# Designing a minibinder against a protein tyrosine phosphatase

The target is a protein tyrosine phosphatase from Hyphomicrobiales: MTAQPKTSILFVCLGNICRSPLAEGVFGHVLEEHGTRGGFLLDSAGTGGWHIGSPPDRRSIAVAARNGLDISGLRARKIMADDFHRFDIILGMDRANVADLQRIAPAPTRAKIHLYLDFAQGRASDVPDPYYGDAKDFENVYRMIRNASESLAGRLPDRAPAPESGQASSTM

The starting binder has 79 residues: SKLTREEMKHALAHLGNQSEQRAGPHLPRHDSLMKRILATDDDGELAALARDFVAVVEAIGGLSASEKKGIRKIKKSLQ

Backbone model:
């Protein structure tokens, strides 16, 4: 068996502490449930630099933990110019994130940038920013991200990695 | 309940990031206030700057539901 090229996905919100690390963690978990995690390289970043080095917001950690996920090892970082070259798909959690990404992206890379719920589910809508909210707002964001992650996993097999057929025969 | 100094700075910075693209003619004051907010270690100065910054964001207009909630939370902490 030979390694396949991975599909690389970057999840982006404002601070990289509430929404995008949750999207990264939940999608990784959904892919593990489907047995397809190994085909993906996942990361998250923020359009702002206020939280660089911080773990996710305690409320995001808590909602993930209640649903069997540990995201506490993730660390916030700011999006970098190289991210637009490193990643195949760049998903802004809301329209403001997408606008920020479009503004800073080199022109040839702008086609990689999509609205998260639109790309995952065909819903031209935002994952709302829960920063000023309470536990209910974080629970709602988790549910939105979980549902979108299921849809995204189903959608992405149509973007199959490069075939293995030219490298080594399978011995099945 | 009351925000700590760092929580207040984070809340104000988040509000600033949300509103910056709409700032238009308000951008110089928006930027100037945010610089001072980040630099201060005086709770009284931070409170005054916070009130001024919220007023700038309100004057920009076009507030999202999240921004309105943030402004209410900040104002409550300043009382």
């Amino acid at each position: 068996m030979t390694a396949q090229p991975k599909t690389s996905i970057l999840f982006v919100c404002l601070g990289n502490i509430c929404r995008s690390p949750l999207a990264e963690g939940v999608f990784g978990h959904v892919l593990e449930e489907h047995g397809t995690r190994g085909g993906f390289l996942l990361d998250s970043a923020g359009t702002g630099g206020w939280h660089i080095g911080s773990p996710p917001d305690r409320r995001s950690i808590a909602v993930a933990a209640r649903n069997g996920l540990d995201i506490s090892g993730l660390r916030a970082r700011k999006i970098m110019a190289d991210d637009f070259h490193r990643f195949d798909i760049i998903l802004g959690m809301d329209r403001a994130n997408v606008a920020d990404l479009q503004r800073i992206a080199p022109a040839p890379t702008r086609a990689k940038i999509h609205l998260y719920l639109d790309f995952a589910q065909g819903r031209a809508s935002d994952v709302p920013d829960p920063y000023y909210g309470d536990a209910k707002d974080f629970e709602n964001v988790y549910r939105m991200i979980r549902n979108a992650s299921e849809s995204l996993a189903g959608r992405l097999p149509d973007r199959a990695p490069a075939p293995e057929s030219g490298q080594a025969s399978s011995t099945m | 309940s009351k925000l700590t100094r760092e929580e207040m700075k984070h809340a104000l910075a988040h509000l600033g990031n949300q509103s910056e693209q709409r700032a238009g003619p308000h951008l110089p004051r928006h930027d100037s206030l945010m610089k001072r907010i980040l630099a201060t270690d005086d709770d009284g100065e931070l409170a005054a700057l916070a009130r001024d910054f919220v007023a700038v964001v309100e004057a920009i207009g076009g507030l999202s539901a999240s921004e309105k909630k943030g402004i209410r939370k900040i104002k409550k902490s300043l009382q």

The site consists mostly of target loops, which carry Leu14, Trp50, His51, Asp129, Tyr131 and Tyr132, while target helices supply Arg58, Asp100 and Arg103. The binder meets it mainly through helix 1, with helix 2 reaching the target's Trp50 and helix 4 its Tyr132.

All structures and outcomes here are computed, and none is measured. Each mutant is made from, and compared with, the best design so far, called the incumbent. Substitutions are always in the binder.

## 1. Lys69 to Arg and Gly70 to Asn

In helix 4, Lys69 rests against the target's Tyr132 and forms a salt bridge with its Asp137, while Gly70 only grazes that tyrosine. Computed binding drops sharply. The mutant has no reliable pose, so its contacts cannot be read and neither substitution can be singled out.

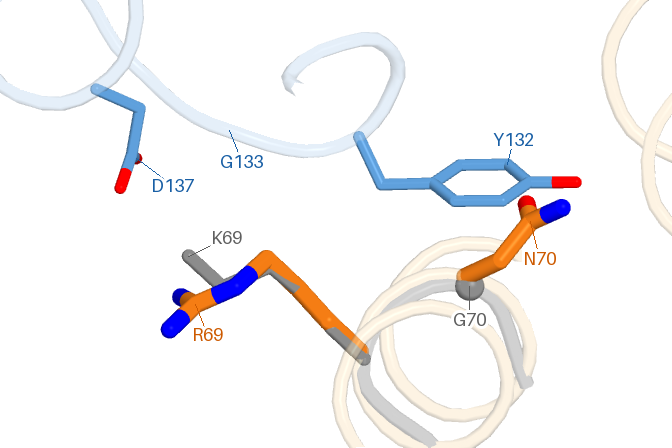
Lys69 to Arg and Gly70 to Asn, laid onto the earlier pose near target Tyr132 and Asp137, with old side chains gray, new ones orange and target residues blue. Here and below, any dashes link polar atoms that lie close in one sampled model; the discussion ignores those that don't recur across predictions.

## 2. Gln18 to Asn and Lys69 to Leu

Gln18, in helix 1, hydrogen-bonds to the target's Asp129, and Lys69 pairs with its Asp137. The modelled interaction becomes much weaker, and the binder's placement is uncertain. Asparagine has a shorter reach and leucine has no charge, so both links to the aspartates may suffer.

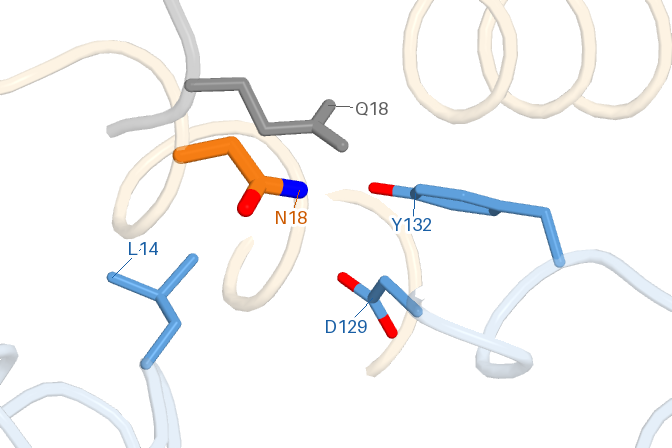
Gln18 to Asn, with target Leu14, Asp129 and Tyr132.

## 3. Leu15 to Asn

Leu15, in helix 1, makes a backbone hydrogen bond to the target's Tyr132. Computed binding falls steeply, and no dependable pose emerges. Asparagine has the same backbone, so this contact does not explain the loss. Being polar and a poor helix former, it may unsettle the binder itself.

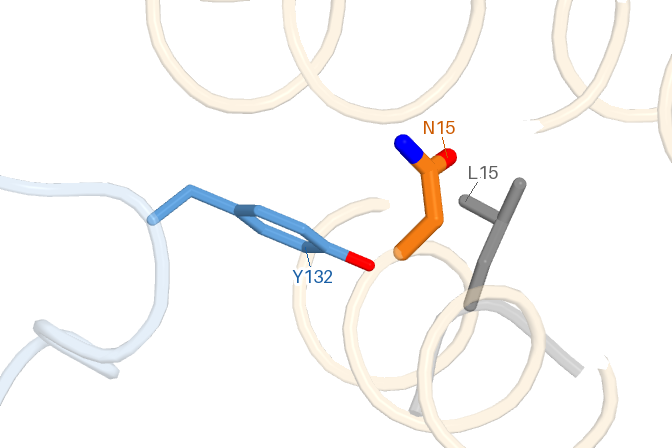
Leu15 to Asn, beside target Tyr132.

## 4. Gln21 to Leu and Leu38 to Lys

Gln21, in helix 1, lies against the target's Arg103, and Leu38, in helix 2, against its Trp50. The modelled interaction is essentially unchanged, and the incumbent stays.

The pose shifts. Leu21 finds no stable partner, while Lys38 still covers Trp50 and bonds to the target's Gly48 backbone, but approaches the like charge of target Lys78. The binder's His10, Asn17 and Arg22 gain polar contacts, and its Lys69 leaves the target's Tyr132. Gains and losses appear to cancel.

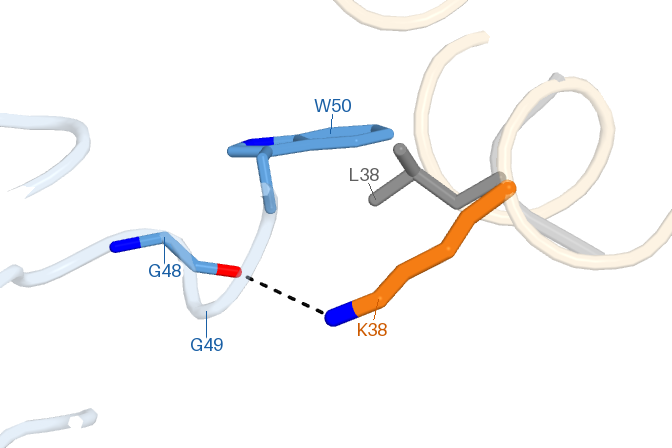
Leu38 to Lys near target Gly48 and Trp50, with the old binder laid onto the new pose.

## 5. Asn17 to Tyr and Gln21 to Asp

These helix 1 residues touch the target's Leu14 and Arg103, respectively. Computed binding goes down.

Tyr17 keeps the Leu14 contact and adds packing and a backbone hydrogen bond with the target's Trp50. Asp21 forms a salt bridge with Arg103 but also sits near the target's Asp100. Repulsion between the aspartates may outweigh the gains, though the bulky tyrosine could share the blame.

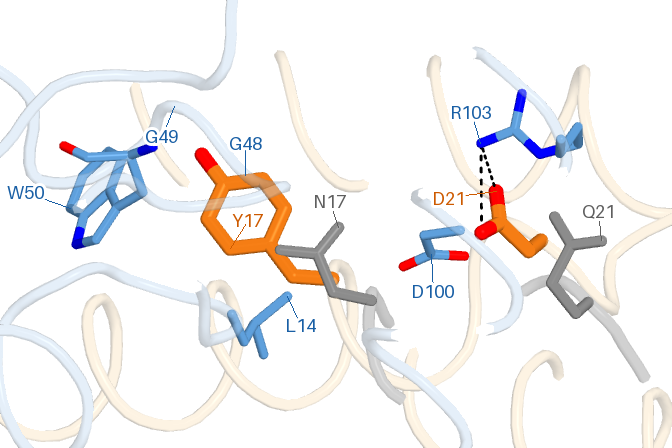
Asn17 to Tyr and Gln21 to Asp, with target Leu14, Trp50, Asp100 and Arg103.

## 6. Met34 to Ala and Gly70 to Phe

Met34, in helix 2, brushes the target's Trp50, and Gly70 is similarly marginal at its Tyr132. The modelled interaction gets weaker.

Phe70 lies against target Tyr131 and Tyr132, the binder's Ala34 and Phe53 contact Trp50, and its Gln21 bonds to target Asp100. However, the binder's Leu15 and Lys69 both lose hold of Tyr132, so the new ring may be displacing more useful contacts.

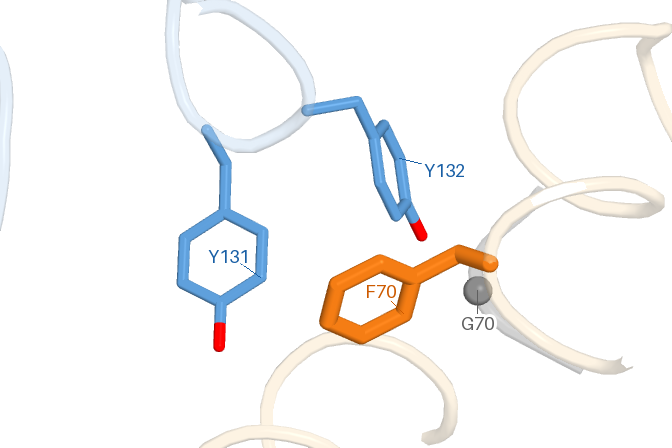
Gly70 to Phe near target Tyr131 and Tyr132, with the old binder laid onto the new pose.

## 7. Asn17 to Gln and Ser66 to Leu

Asn17 leans on the target's Leu14, and Ser66, in helix 4, sits at the fringe of its Asp129 and Tyr132. Computed binding goes down by a wide margin. Both new side chains are larger and could crowd the site, but without a trustworthy pose this is conjecture. The starting design is still the incumbent.

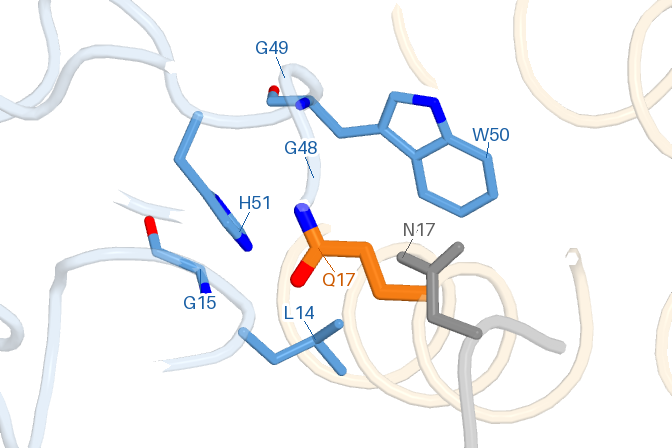
Asn17 to Gln, with target Leu14, Gly48, Gly49 and Trp50.

## 8. His10 to Ser and Gln21 to Met

His10, in helix 1, makes only glancing contact with the target's His51 and Tyr131, while Gln21 rests on its Arg103. The modelled interaction gets much stronger, and this mutant becomes the incumbent.

Ser10 hydrogen-bonds to Tyr131 twice over, including a backbone bond, and Met21 settles against target Leu14 and Thr47. The binder's His14 gains a bond to target His51 and its Gln18 one to target Tyr132, although its Ala11 loses a backbone bond to that tyrosine. The small serine may let helix 1 seat more closely, but this pair alone cannot apportion the credit.

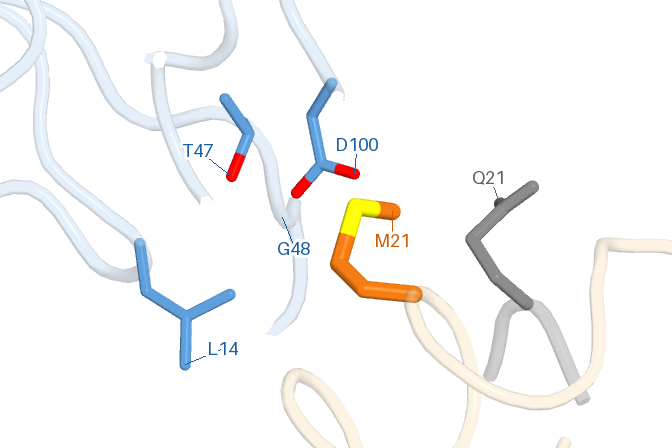
Gln21 to Met near target Leu14 and Thr47, with the old binder laid onto the new pose.

## 9. Met21 to Gln

This substitution returns the original residue to the place where methionine touches the target's Leu14 and Thr47. Computed binding goes up, and the mutant takes over as incumbent.

Gln21 hydrogen-bonds to the target's Arg103, and the binder's Ala11 regains its backbone bond to target Tyr132. An amide probably suits this charged patch better than a thioether. The design now differs from the start only by Ser10, which therefore accounts for the predicted gain so far.

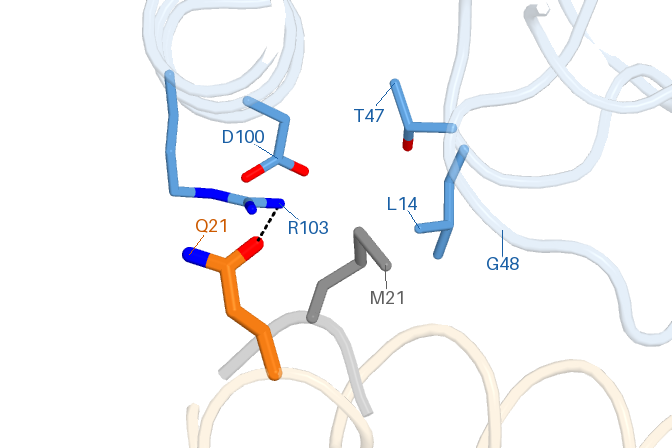
Met21 to Gln, with target Leu14, Thr47, Asp100 and Arg103.

## 10. Gln18 to Leu and Asp31 to Asn

In the incumbent, Gln18 contacts the target's Leu14, and Asp31, in helix 2, its Trp50. The modelled interaction strengthens, and both substitutions are carried forward.

The partners stay the same. Leucine offers Leu14 a fully nonpolar surface, and asparagine removes a negative charge from beside the tryptophan ring. Either could make burial at the interface less costly.

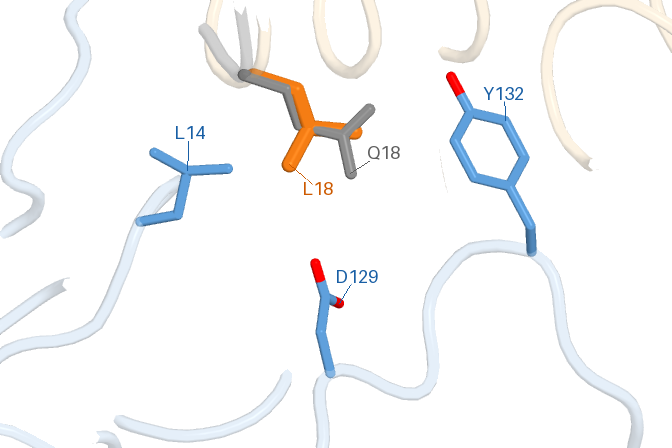
Gln18 to Leu, with target Leu14, Asp129 and Tyr132.

## 11. Ala13 to Lys and Lys69 to Arg

Ala13, in helix 1, sits against the target's Trp50, and Lys69 against its Tyr132. Computed binding falls a long way.

Lys13 touches Trp50 and target His51 and bonds to the Trp50 backbone. Arg69 keeps the tyrosine contact and adds a salt bridge to target Asp137. These added contacts do not explain the loss, though a long side chain may fit poorly where a methyl group sufficed.

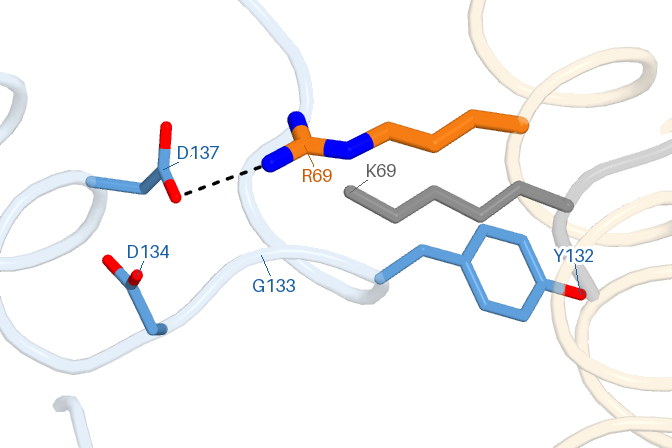
Lys69 to Arg, with target Tyr132 and Asp137.

## 12. Glu7 to Asp and Ala13 to Leu

Glu7, in helix 1, forms a salt bridge with the target's Arg58, and Ala13 abuts its Trp50. The result is a far weaker modelled interaction.

The shorter Asp7 holds no lasting contact. Leu13 touches target Trp50 and His51, but the binder's Leu38 comes away from the tryptophan. The lost bridge, crowding at position 13, or both may be responsible.

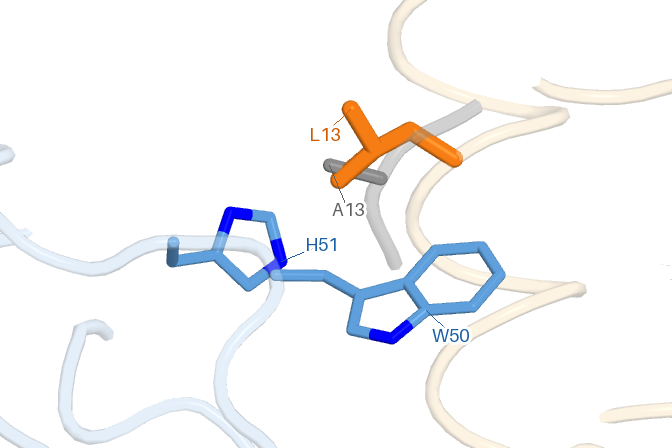
Ala13 to Leu, with target Trp50 and His51.

## 13. His14 to Val

The binder's His14, in helix 1, hydrogen-bonds to target His51 and Asp129 and lies against both target tyrosines, Tyr131 and Tyr132. Computed binding drops heavily.

Val14 still touches the tyrosines but cannot form either side-chain bond. The binder's Ser10 also loses a bond to Tyr131, and its Asn17 loses contacts with target Gly48 and Gly49. The histidine seems to position its neighbours as well as bridge two target loops.

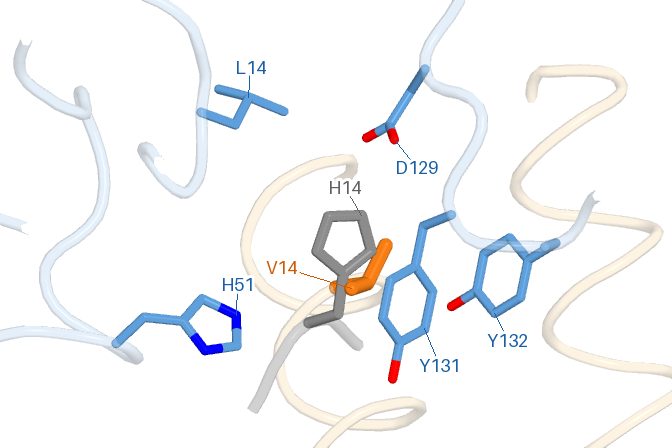
His14 to Val, with target His51, Asp129, Tyr131 and Tyr132.

## 14. Ala13 to Ile and Glu20 to Val

Both helix 1 residues meet the target's Trp50, Ala13 by packing and Glu20 by a hydrogen bond. The modelled interaction weakens greatly.

Ile13 stays on the tryptophan, but Val20 has no settled partner, and the binder's Ala11, His14 and Asn17 each lose a hydrogen bond. Lysine, leucine and isoleucine at position 13 all accompany large losses, which suggests limited room, although each comes with a second substitution.

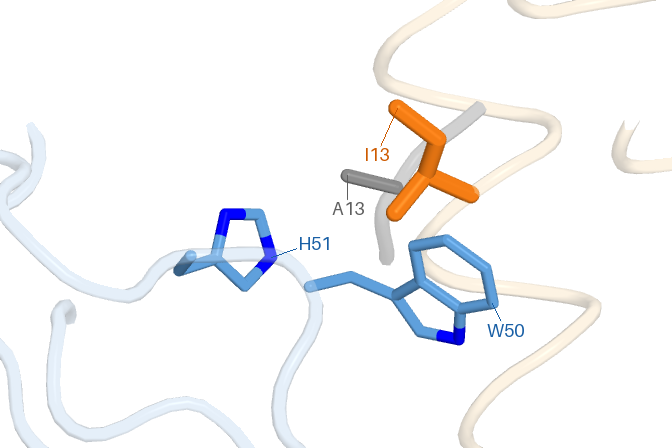
Ala13 to Ile, with target Trp50 and His51.

## 15. Met34 to Leu

In the incumbent, Met34 lies against the target's Trp50. Computed binding holds about level, and the methionine is kept. Leu34 makes the same contact, so either nonpolar side chain appears to serve.

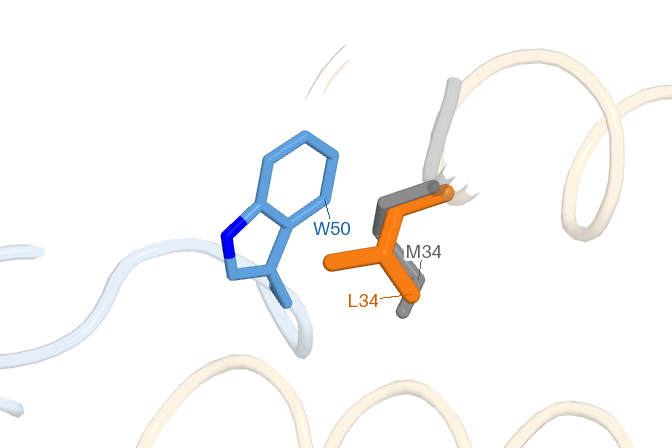
Met34 to Leu, beside target Trp50.

## 16. Gln21 to Arg and Lys35 to Arg

Gln21 hydrogen-bonds to the target's Asp100 and Arg103, and Lys35, in helix 2, flanks its Trp50. The modelled interaction hardly changes, and neither substitution is adopted.

Arg35 preserves the tryptophan contact. Arg21 forms a salt bridge with Asp100 but lies against the like-charged Arg103, so attraction and repulsion plausibly offset each other.

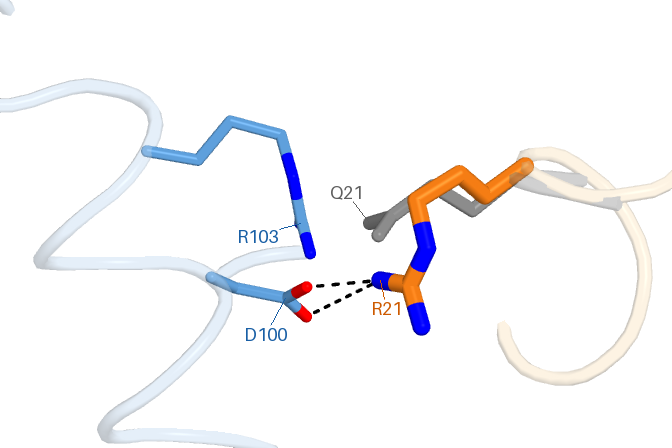
Gln21 to Arg, with target Asp100 and Arg103.

## What this target wants from a binder

The best design is mutant 10, which carries Ser10, Leu18 and Asn31: SKLTREEMKSALAHLGNLSEQRAGPHLPRHNSLMKRILATDDDGELAALARDFVAVVEAIGGLSASEKKGIRKIKKSLQ

Its interface is confidently modelled, and its computed binding is far above that of the start.

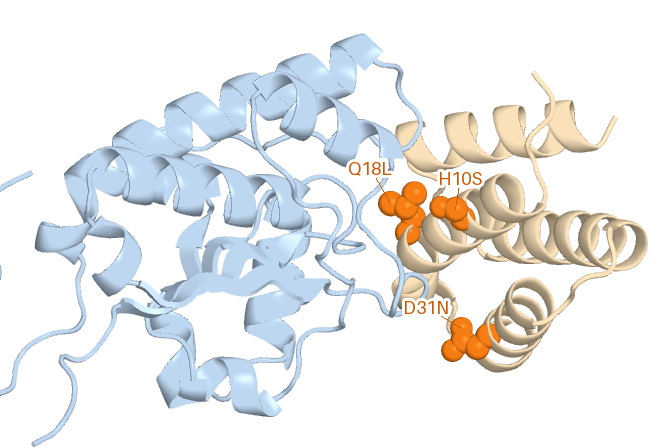
The final complex, with the target pale blue, the binder pale orange and the side chains that differ from the start as orange spheres.

The predictions favor a helix 1 that sits close against the target's loops. The clearest preferences in the binder are a small, hydrogen-bonding serine at 10 for target Tyr131, a histidine at 14 linking target His51 and Asp129, and leucine over asparagine at 15. At 21, a neutral glutamine can bond to both target Asp100 and Arg103, whereas a charged residue faces a like charge whichever its sign.

On evidence from paired substitutions, the predictions also favor a small alanine at 13 and a helix 2 that covers the target's Trp50, with neutral asparagine at 31 and methionine or leucine at 34. The binder's Leu18 and Asn17 suit target Leu14, its Glu7 and Glu20 reach target Arg58 and Trp50, and its Lys69 lies along target Tyr132.

The changes to avoid are added bulk at binder positions 13, 17, 66 and 70, and any that strip helix 1 of its hydrogen bonds. Extra contacts alone are a poor guide, since several mutants gain them while computed binding goes down.